Tuning a minibinder against a bacterial CIA30 domain protein

The target was an NADH:ubiquinone oxidoreductase intermediate-associated protein 30 (CIA30) domain-containing protein from Alteromonadales, or possibly one domain of it: MIDFTGQHNLENWRITNDGVMGGKSQGHFSLQKNKAVFEGNISLDNNGGFSSVFRSIEPLSKGLKTVTINVFGDGLTYQLRTTVMLDGYRLAYKQSFTTVAGQHEELSFTLANFQASFRGRHIPNAPTLLAENIIEVGFLVTRKDAGPFSLAIANVAFK

The starting design was a 64-residue minibinder: DEEELEELKIELEKKTFAFLKEKDKKIKKKLMEIIKKLDEKIDELDPENKSDKSEEHDDEEYLQ

Co-folded model of the target and the binder:
């Protein structure tokens, strides 16, 4: 369970923007009251267009099947992302979700439905996502046009 | 053409896993060059299913 209620810092969280590819997008992750806010501005300059925030997690129990998030969004589509360690290599898995602007939502996803991705392309024959293999969790945002984004996150729970 | 596209997708997936498992940085770099060429060919043959560049991380990061 990642729960921002009572949290005092975000030391284990890191922002990665498209600046690693020469882009100009800016993202920030800050604590507000009972939630963390992932917000900023997406720029399409220099073939950019994304911002992300991730943290390492302690190993999860075997047999967990779902992940539930509590969010307050802006109408944009975000990705819940995990990084998995498989036989000595790392692979990203993702689940997209579209928010309703100005609405608090509790969303649940089946881990087996996450899709592996490499360089923006789905890998259809990748191993099924298993909770015990997850080493990082995070969020990614992209937009077809430049503009602001804001996603408040109250918690992330694997069950 | 559908047969050619499917063969390219199979080859791309094969090279992707070879790249992920490879430890030698010189070999990984060559595999990434092959992957990039396969991506370009697939994008050319299947424009509706192009790689999403807005989600792509720095290729140098993958070579770490």
């Amino acid at each position: 369970m990642i729960d921002f209620t009572g949290q005092h810092n975000l030391e284990n969280w890191r922002i990665t923007n498209d600046g690693v590819m020469g882009g100009k997008s800016q993202g920030h992750f800050s604590l507000q009251k009972n939630k963390a806010v992932f917000e900023g501005n997406i720029s399409l300059d220099n073939n950019g267009g994304f911002s992300s925030v991730f943290r390492s997690i302690e190993p999860l129990s075997k047999g967990l099947k779902t992940v539930t998030i509590n969010v307050f969004g802006d109408g944009l589509t975000y990705q819940l992302r995990t990084t998995v360690m498989l036989d000595g290599y790392r692979l990203a898995y993702k689940q997209s979700f579209t928010t309703v602007a100005g609405q608090h939502e509790e969303l649940s996803f089946t881990l087996a439905n996450f899709q592996a991705s490499f360089r923006g392309r789905h890998i259809p024959n990748a191993p099924t996502l298993l909770a015990e293999n997850i080493i990082e969790v995070g969020f990614l945002v992209t937009r077809k046009d430049a503009g602001p984004f804001s996603l408040a996150i109250a918690n992330v729970a694997f069950k | 053409d559908e047969e050619e596209l499917e063969e390219l997708k199979i080859e791309l997936e094969k090279k992707t896993f070879a790249f992920l498992k490879e430890k030698d940085k010189k070999i990984k770099k060559k595999l990434m060059e092959i992957i990039k060429k396969l991506d370009e060919k697939i994008d050319e043959l299947d424009p509706e299913n192009k790689s999403d560049k807005s989600e792509e991380h720095d290729d140098e990061e993958y070579l770490q």

The binder's first helix lay against target Tyr89, Phe118 and Ile123, while its second offered acidic side chains to target Arg119 and Arg121. A long tail ran past target Gly120 toward strands bearing Phe50, Arg81 and Lys94. All structures and outcomes here came from computation, and none was measured.

1. This mutant changed glutamate 56 to methionine and aspartate 59 to proline, both in the tail. The glutamate had grazed target Phe50, and the aspartate had formed a salt bridge with Arg119. Predicted affinity rose, and this became the working design. Binder Met56 rested against target Arg119, while Pro59 found no steady partner. Methionine packing or a stiffer tail may have outweighed the lost bridge.

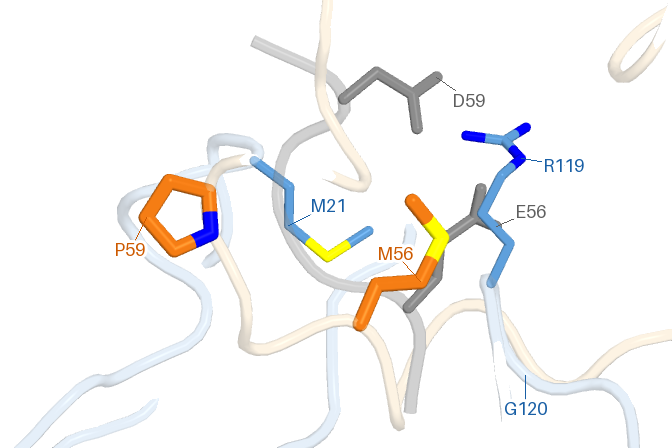
Glutamate 56 to methionine and aspartate 59 to proline, with old side chains gray, new ones orange, and target Met21, Arg119 and Gly120 blue. Each close-up shows one of several predicted models, with close polar atoms joined by dashes; only those that persist from model to model count as bonds in the text.

2. Methionine 56 to glutamine came with aspartate 58 to glutamine, replacing tail residues that met target Arg119 and Arg90, respectively. The modelled interface deteriorated. Binder Gln56 still touched target Arg119, but binder Gln58 traded a salt bridge for packing against target Arg81, perhaps a poor exchange.

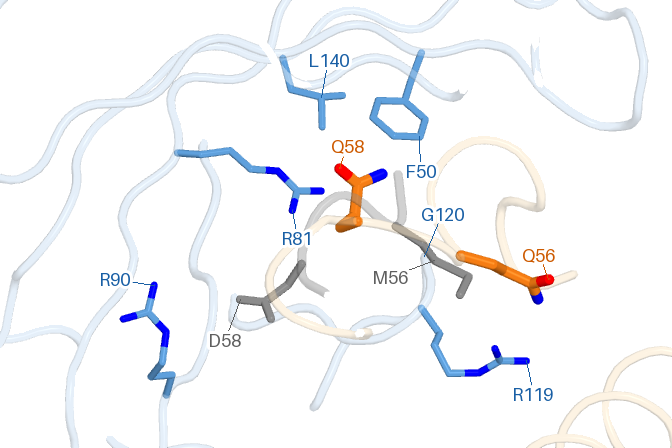
Methionine 56 and aspartate 58 to glutamine, near target Arg81, Arg90 and Arg119.

3. Methionine 56 to tyrosine accompanied glutamate 61 to isoleucine. Both old residues touched target Arg119, and the glutamate also hydrogen-bonded to it and contacted target Phe118. Predicted affinity fell. Both replacements still reached Arg119 in a shifted pose, but those hydrogen bonds were gone, possibly loosening the tail.

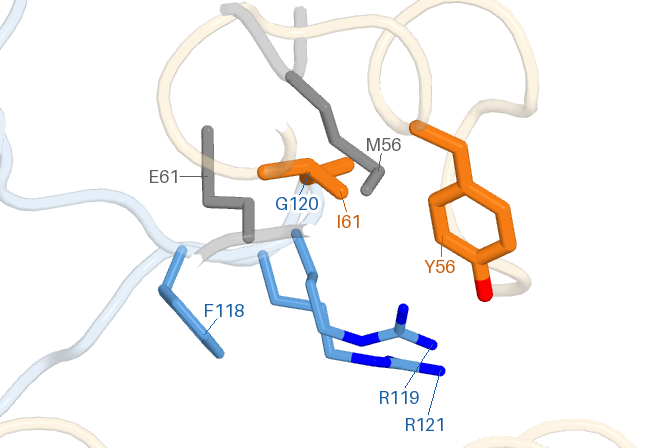
Methionine 56 to tyrosine and glutamate 61 to isoleucine, near target Phe118 and Arg119.

4. In the first helix, glutamate 13 to leucine joined phenylalanine 19 to alanine. The glutamate had touched target Ile123 and hydrogen-bonded to Asn125, while the ring had met target Phe118. Predicted affinity fell sharply. Leucine only brushed target Ile123 and Pro124, and alanine made no lasting contact. Lost hydrogen bonds and lost aromatic packing could both have contributed.

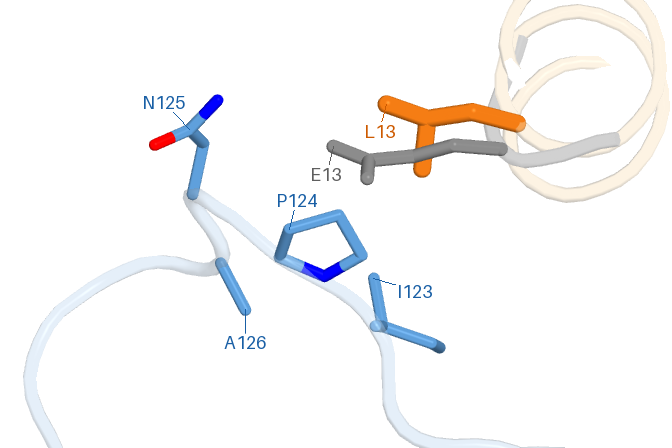
Glutamate 13 to leucine, beside target Ile123, Pro124 and Asn125.

5. Glutamate 13 to arginine reversed the charge beside target Asn125, and phenylalanine 17 to tyrosine altered a ring nestled among target Tyr89, Ile123, Ala126 and Pro127. The modelled interface deteriorated badly, leaving no reliable pose. Arginine may have disrupted hydrogen bonding, or the added hydroxyl may have suited its nonpolar surroundings poorly.

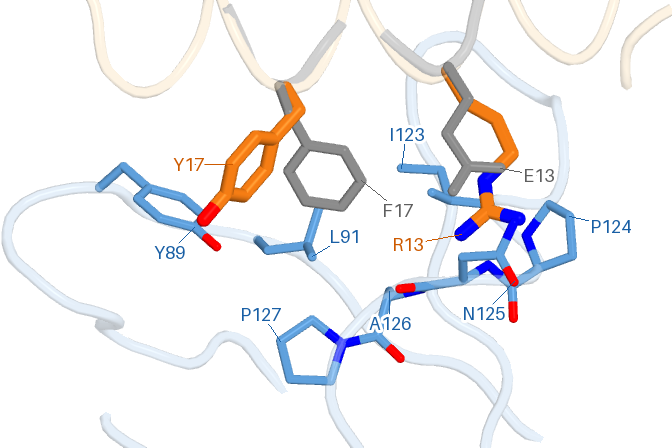
Glutamate 13 to arginine and phenylalanine 17 to tyrosine, overlaid on the earlier pose near target Tyr89 and Asn125.

6. Leucine 20 to phenylalanine was paired with serine 54 to alanine. The helical leucine had contacted target Tyr89 and Phe118, and the tail serine target Gly49 and Thr142. A steep fall in predicted affinity followed. The binder could not be placed with confidence, so crowding by the larger ring remained a guess.

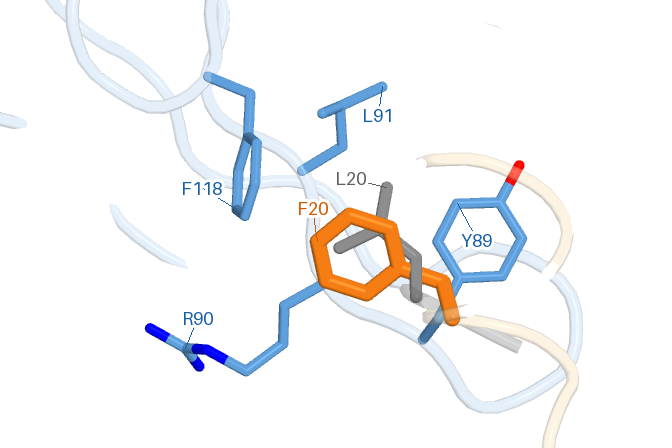
Leucine 20 to phenylalanine, overlaid on the earlier pose near target Tyr89 and Phe118.

7. Glutamate 13 to isoleucine came with glutamate 55 to aspartate. The former had hydrogen-bonded to target Asn125, and the latter, in the tail, to target Gln79 while forming salt bridges with Arg81 and Lys94. Predicted affinity fell far, and no dependable pose emerged. Isoleucine's side chain cannot hydrogen-bond, and aspartate may have lacked reach.

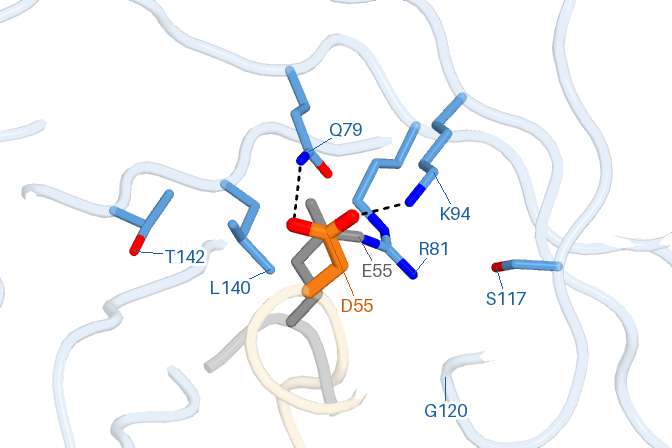
Glutamate 55 to aspartate, with target Gln79, Arg81 and Lys94.

8. Aspartate 43 to leucine, in the second helix, and aspartate 58 to glutamate, in the tail, replaced the salt-bridge partners of target Arg121 and Arg90, respectively. The modelled interface deteriorated severely, and its geometry became uncertain. Removing a charge beside Arg121 was one plausible cause, though the longer tail acid could also have mattered.

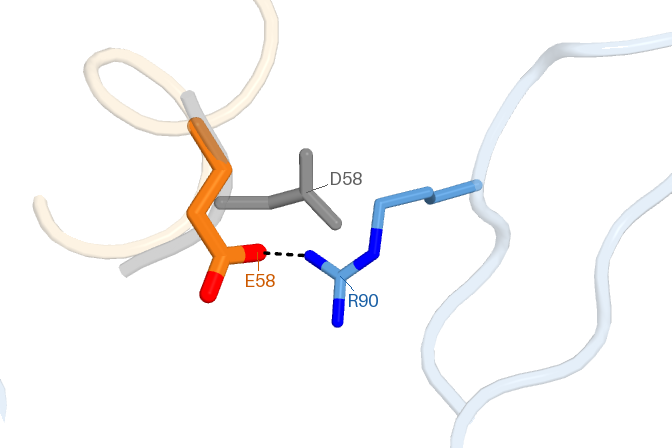
Aspartate 58 to glutamate, beside target Arg90.

9. Phenylalanine 19 to leucine and isoleucine 35 to leucine changed both helices. The ring had leaned on target Phe118, while the isoleucine had skimmed Phe118 and Arg119. Predicted affinity fell steeply, with no trustworthy pose. Both substitutions preserved hydrophobicity, suggesting that shape mattered here.

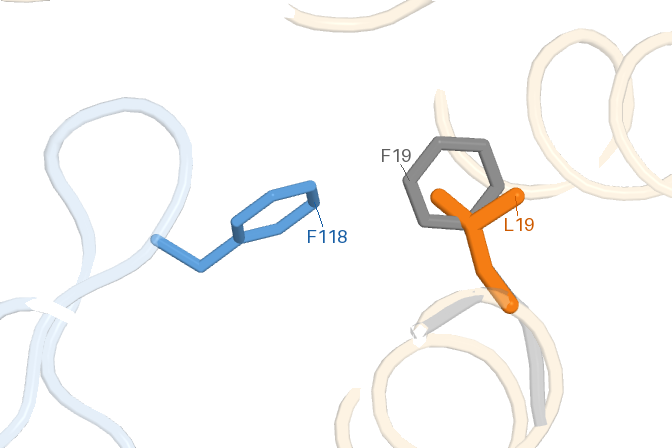
Phenylalanine 19 to leucine, overlaid on the earlier pose beside target Phe118.

10. Aspartate 39 to asparagine accompanied serine 51 to lysine. The second-helix aspartate had paired with target Arg119 and Arg121, and the tail serine had touched Arg121. The modelled interface deteriorated greatly. In a shifted pose, asparagine hydrogen-bonded to target Arg121, and lysine only grazed Gly120. Both substitutions made the binder more positive, probably a liability beside arginines.

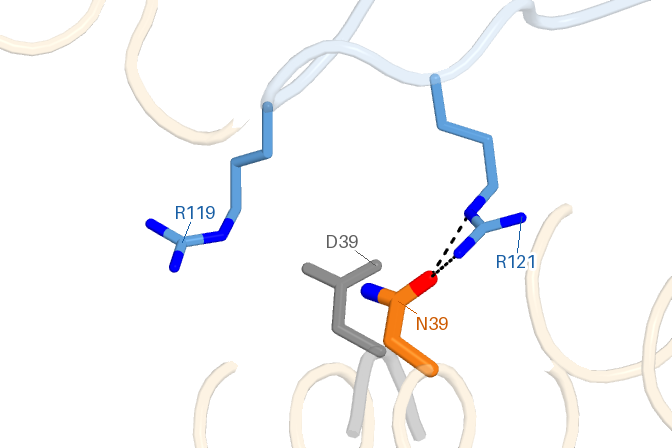
Aspartate 39 to asparagine, with target Arg119 and Arg121.

11. Leucine 20 to isoleucine altered the contact with target Tyr89 and Phe118, while lysine 36 to arginine changed a second-helix neighbour of target Arg119. Predicted affinity fell heavily. Isoleucine kept both aromatic partners, but the binder moved and its new arginine sat close to target Arg119, suggesting charge repulsion.

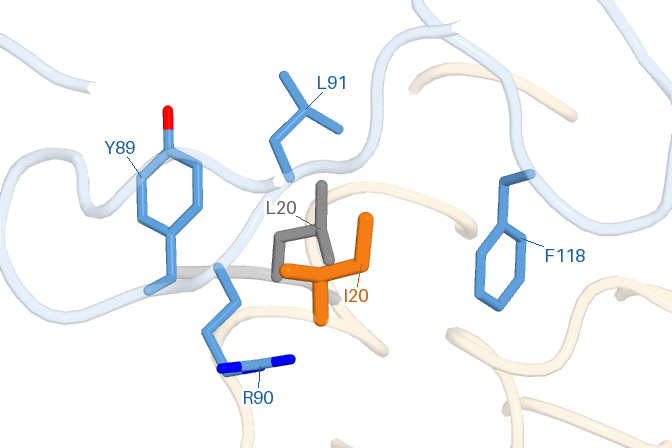
Leucine 20 to isoleucine, with target Tyr89 and Phe118.

12. Leucine 12 to lysine and phenylalanine 19 to glycine both lay in the first helix, where the leucine had brushed target Arg121 and the ring had met Phe118. The modelled interface deteriorated drastically, without a credible pose. Glycine removed the ring and may have weakened the helix, while lysine may have repelled the arginine.

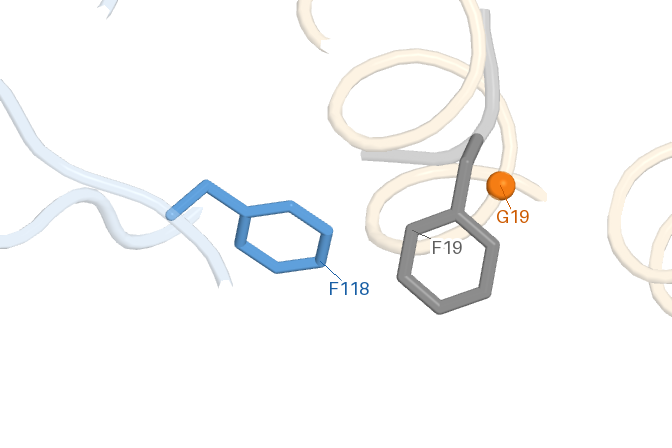
Phenylalanine 19 to glycine, overlaid on the earlier pose beside target Phe118.

13. In the tail, aspartate 52 to serine joined histidine 57 to lysine. The aspartate had shared a backbone hydrogen bond with target Gly120. The histidine had sat among target Phe50, Phe54 and Leu140, hydrogen-bonding to Arg81. Predicted affinity fell sharply, and the pose was unresolved. A positive charge probably fitted poorly in a greasy pocket bordered by arginine.

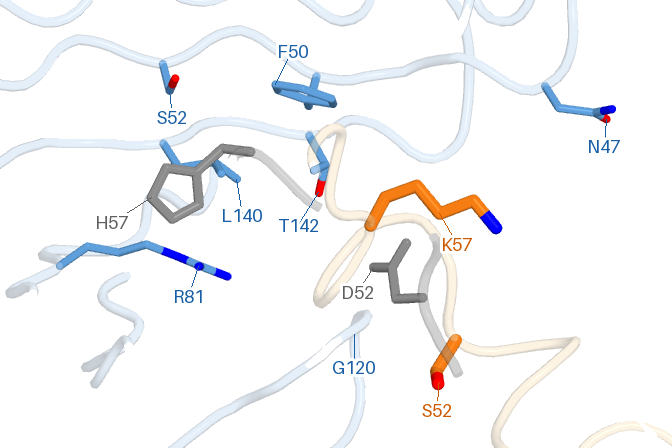
Aspartate 52 to serine and histidine 57 to lysine, overlaid on the earlier pose near target Phe50, Arg81 and Gly120.

14. Methionine 56 to aspartate and histidine 57 to tyrosine changed the contacts with target Arg119 and the Phe50 pocket, respectively. The result was a large fall in predicted affinity. The pose shifted, and aspartate scarcely reached Arg119. Tyrosine kept target Phe50 but left Phe54 and Leu140 for Met21, Gly48 and Gly49, perhaps being too large for the pocket.

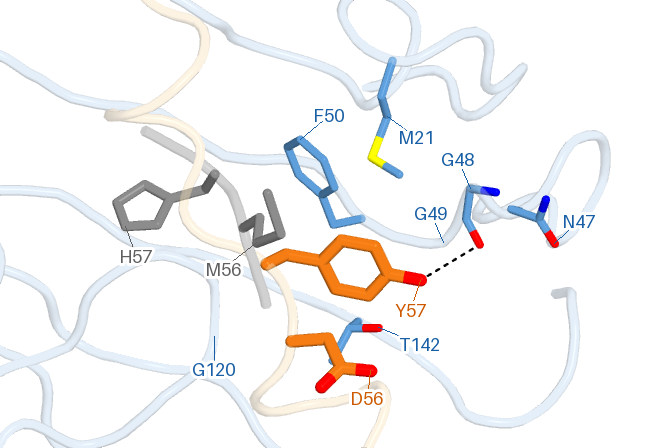
Methionine 56 to aspartate and histidine 57 to tyrosine near target Met21 and Phe50, with the old binder overlaid on the new pose.

15. Glutamate 55 to aspartate shortened the partner of target Gln79, Arg81 and Lys94, and histidine 57 to phenylalanine replaced the pocket's occupant. The modelled interface deteriorated. With the binder displaced, aspartate merely brushed target Lys94 and Gly120, and phenylalanine met the same residues as tyrosine had. Short reach and excess bulk were both plausible causes.

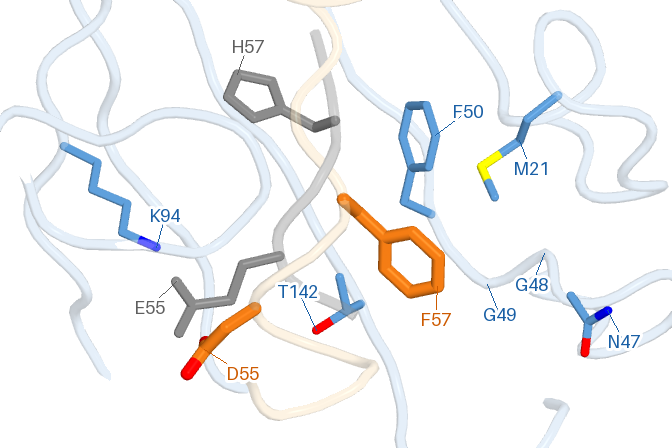
Glutamate 55 to aspartate and histidine 57 to phenylalanine near target Phe50 and Lys94, with the old binder overlaid on the new pose.

16. Lysine 21 to valine, in the first helix, came with aspartate 39 to asparagine. The lysine had lain against target Tyr89, and the aspartate had bridged Arg119 and Arg121. Predicted affinity fell a long way, leaving no convincing pose. Both mutants neutralising binder Asp39 fared badly, hinting that its charge mattered, although neither isolated it.

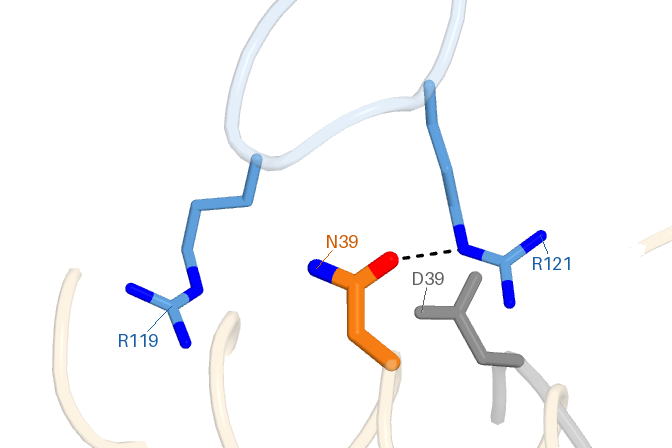
Aspartate 39 to asparagine, beside target Arg119 and Arg121.

17. Serine 54 to arginine was paired with histidine 57 to isoleucine. The serine had touched target Gly49 and Thr142, and the histidine had occupied the pocket beside Arg81. The modelled interface improved, making this the working design. Arginine lay along target Gly48 and Gly49 and hydrogen-bonded to the backbone of Arg143. Isoleucine gave up the bond to target Arg81 but contacted target Phe50, Ser52, Phe54 and Leu140. A compact, nonpolar side chain may have suited this pocket better than lysine or larger rings, though either substitution could have driven the gain.

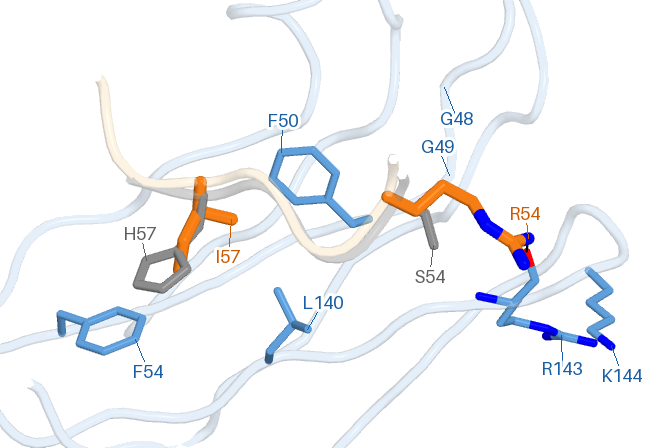
Serine 54 to arginine and histidine 57 to isoleucine, with target Gly49, Phe50, Leu140 and Arg143.

The best design overall was mutant 17, carrying binder Arg54, Met56, Ile57 and Pro59, and its interface was predicted with confidence: DEEELEELKIELEKKTFAFLKEKDKKIKKKLMEIIKKLDEKIDELDPENKSDKREMIDPEEYLQ

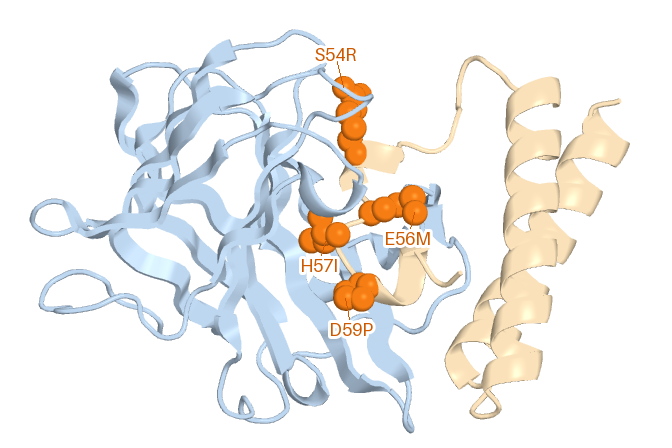
The final complex, with the target pale blue, the binder pale orange and side chains changed from the start as orange spheres.

What did this target want? Substitutions always came in pairs, so preferences at single positions remained inferences. On the helices, the predictions favored binder Phe17, Phe19 and Leu20 against the target's Tyr89 and Phe118 patch, with a hydrogen-bonding glutamate at position 13. They also favored acids facing the target's positive charges: aspartates at binder positions 39, 43 and 58, and the longer glutamate at 55.

In the tail, the predictions favored methionine at 56 with proline at 59, and arginine at 54 with a compact, hydrophobic isoleucine at 57, while retaining the hydrogen bonds of binder Asp52 and Glu61. They disfavored mutants that added positive charge near target Arg119 and Arg121, reshaped the first helix's hydrophobic face, or placed lysine or a larger aromatic ring at binder position 57.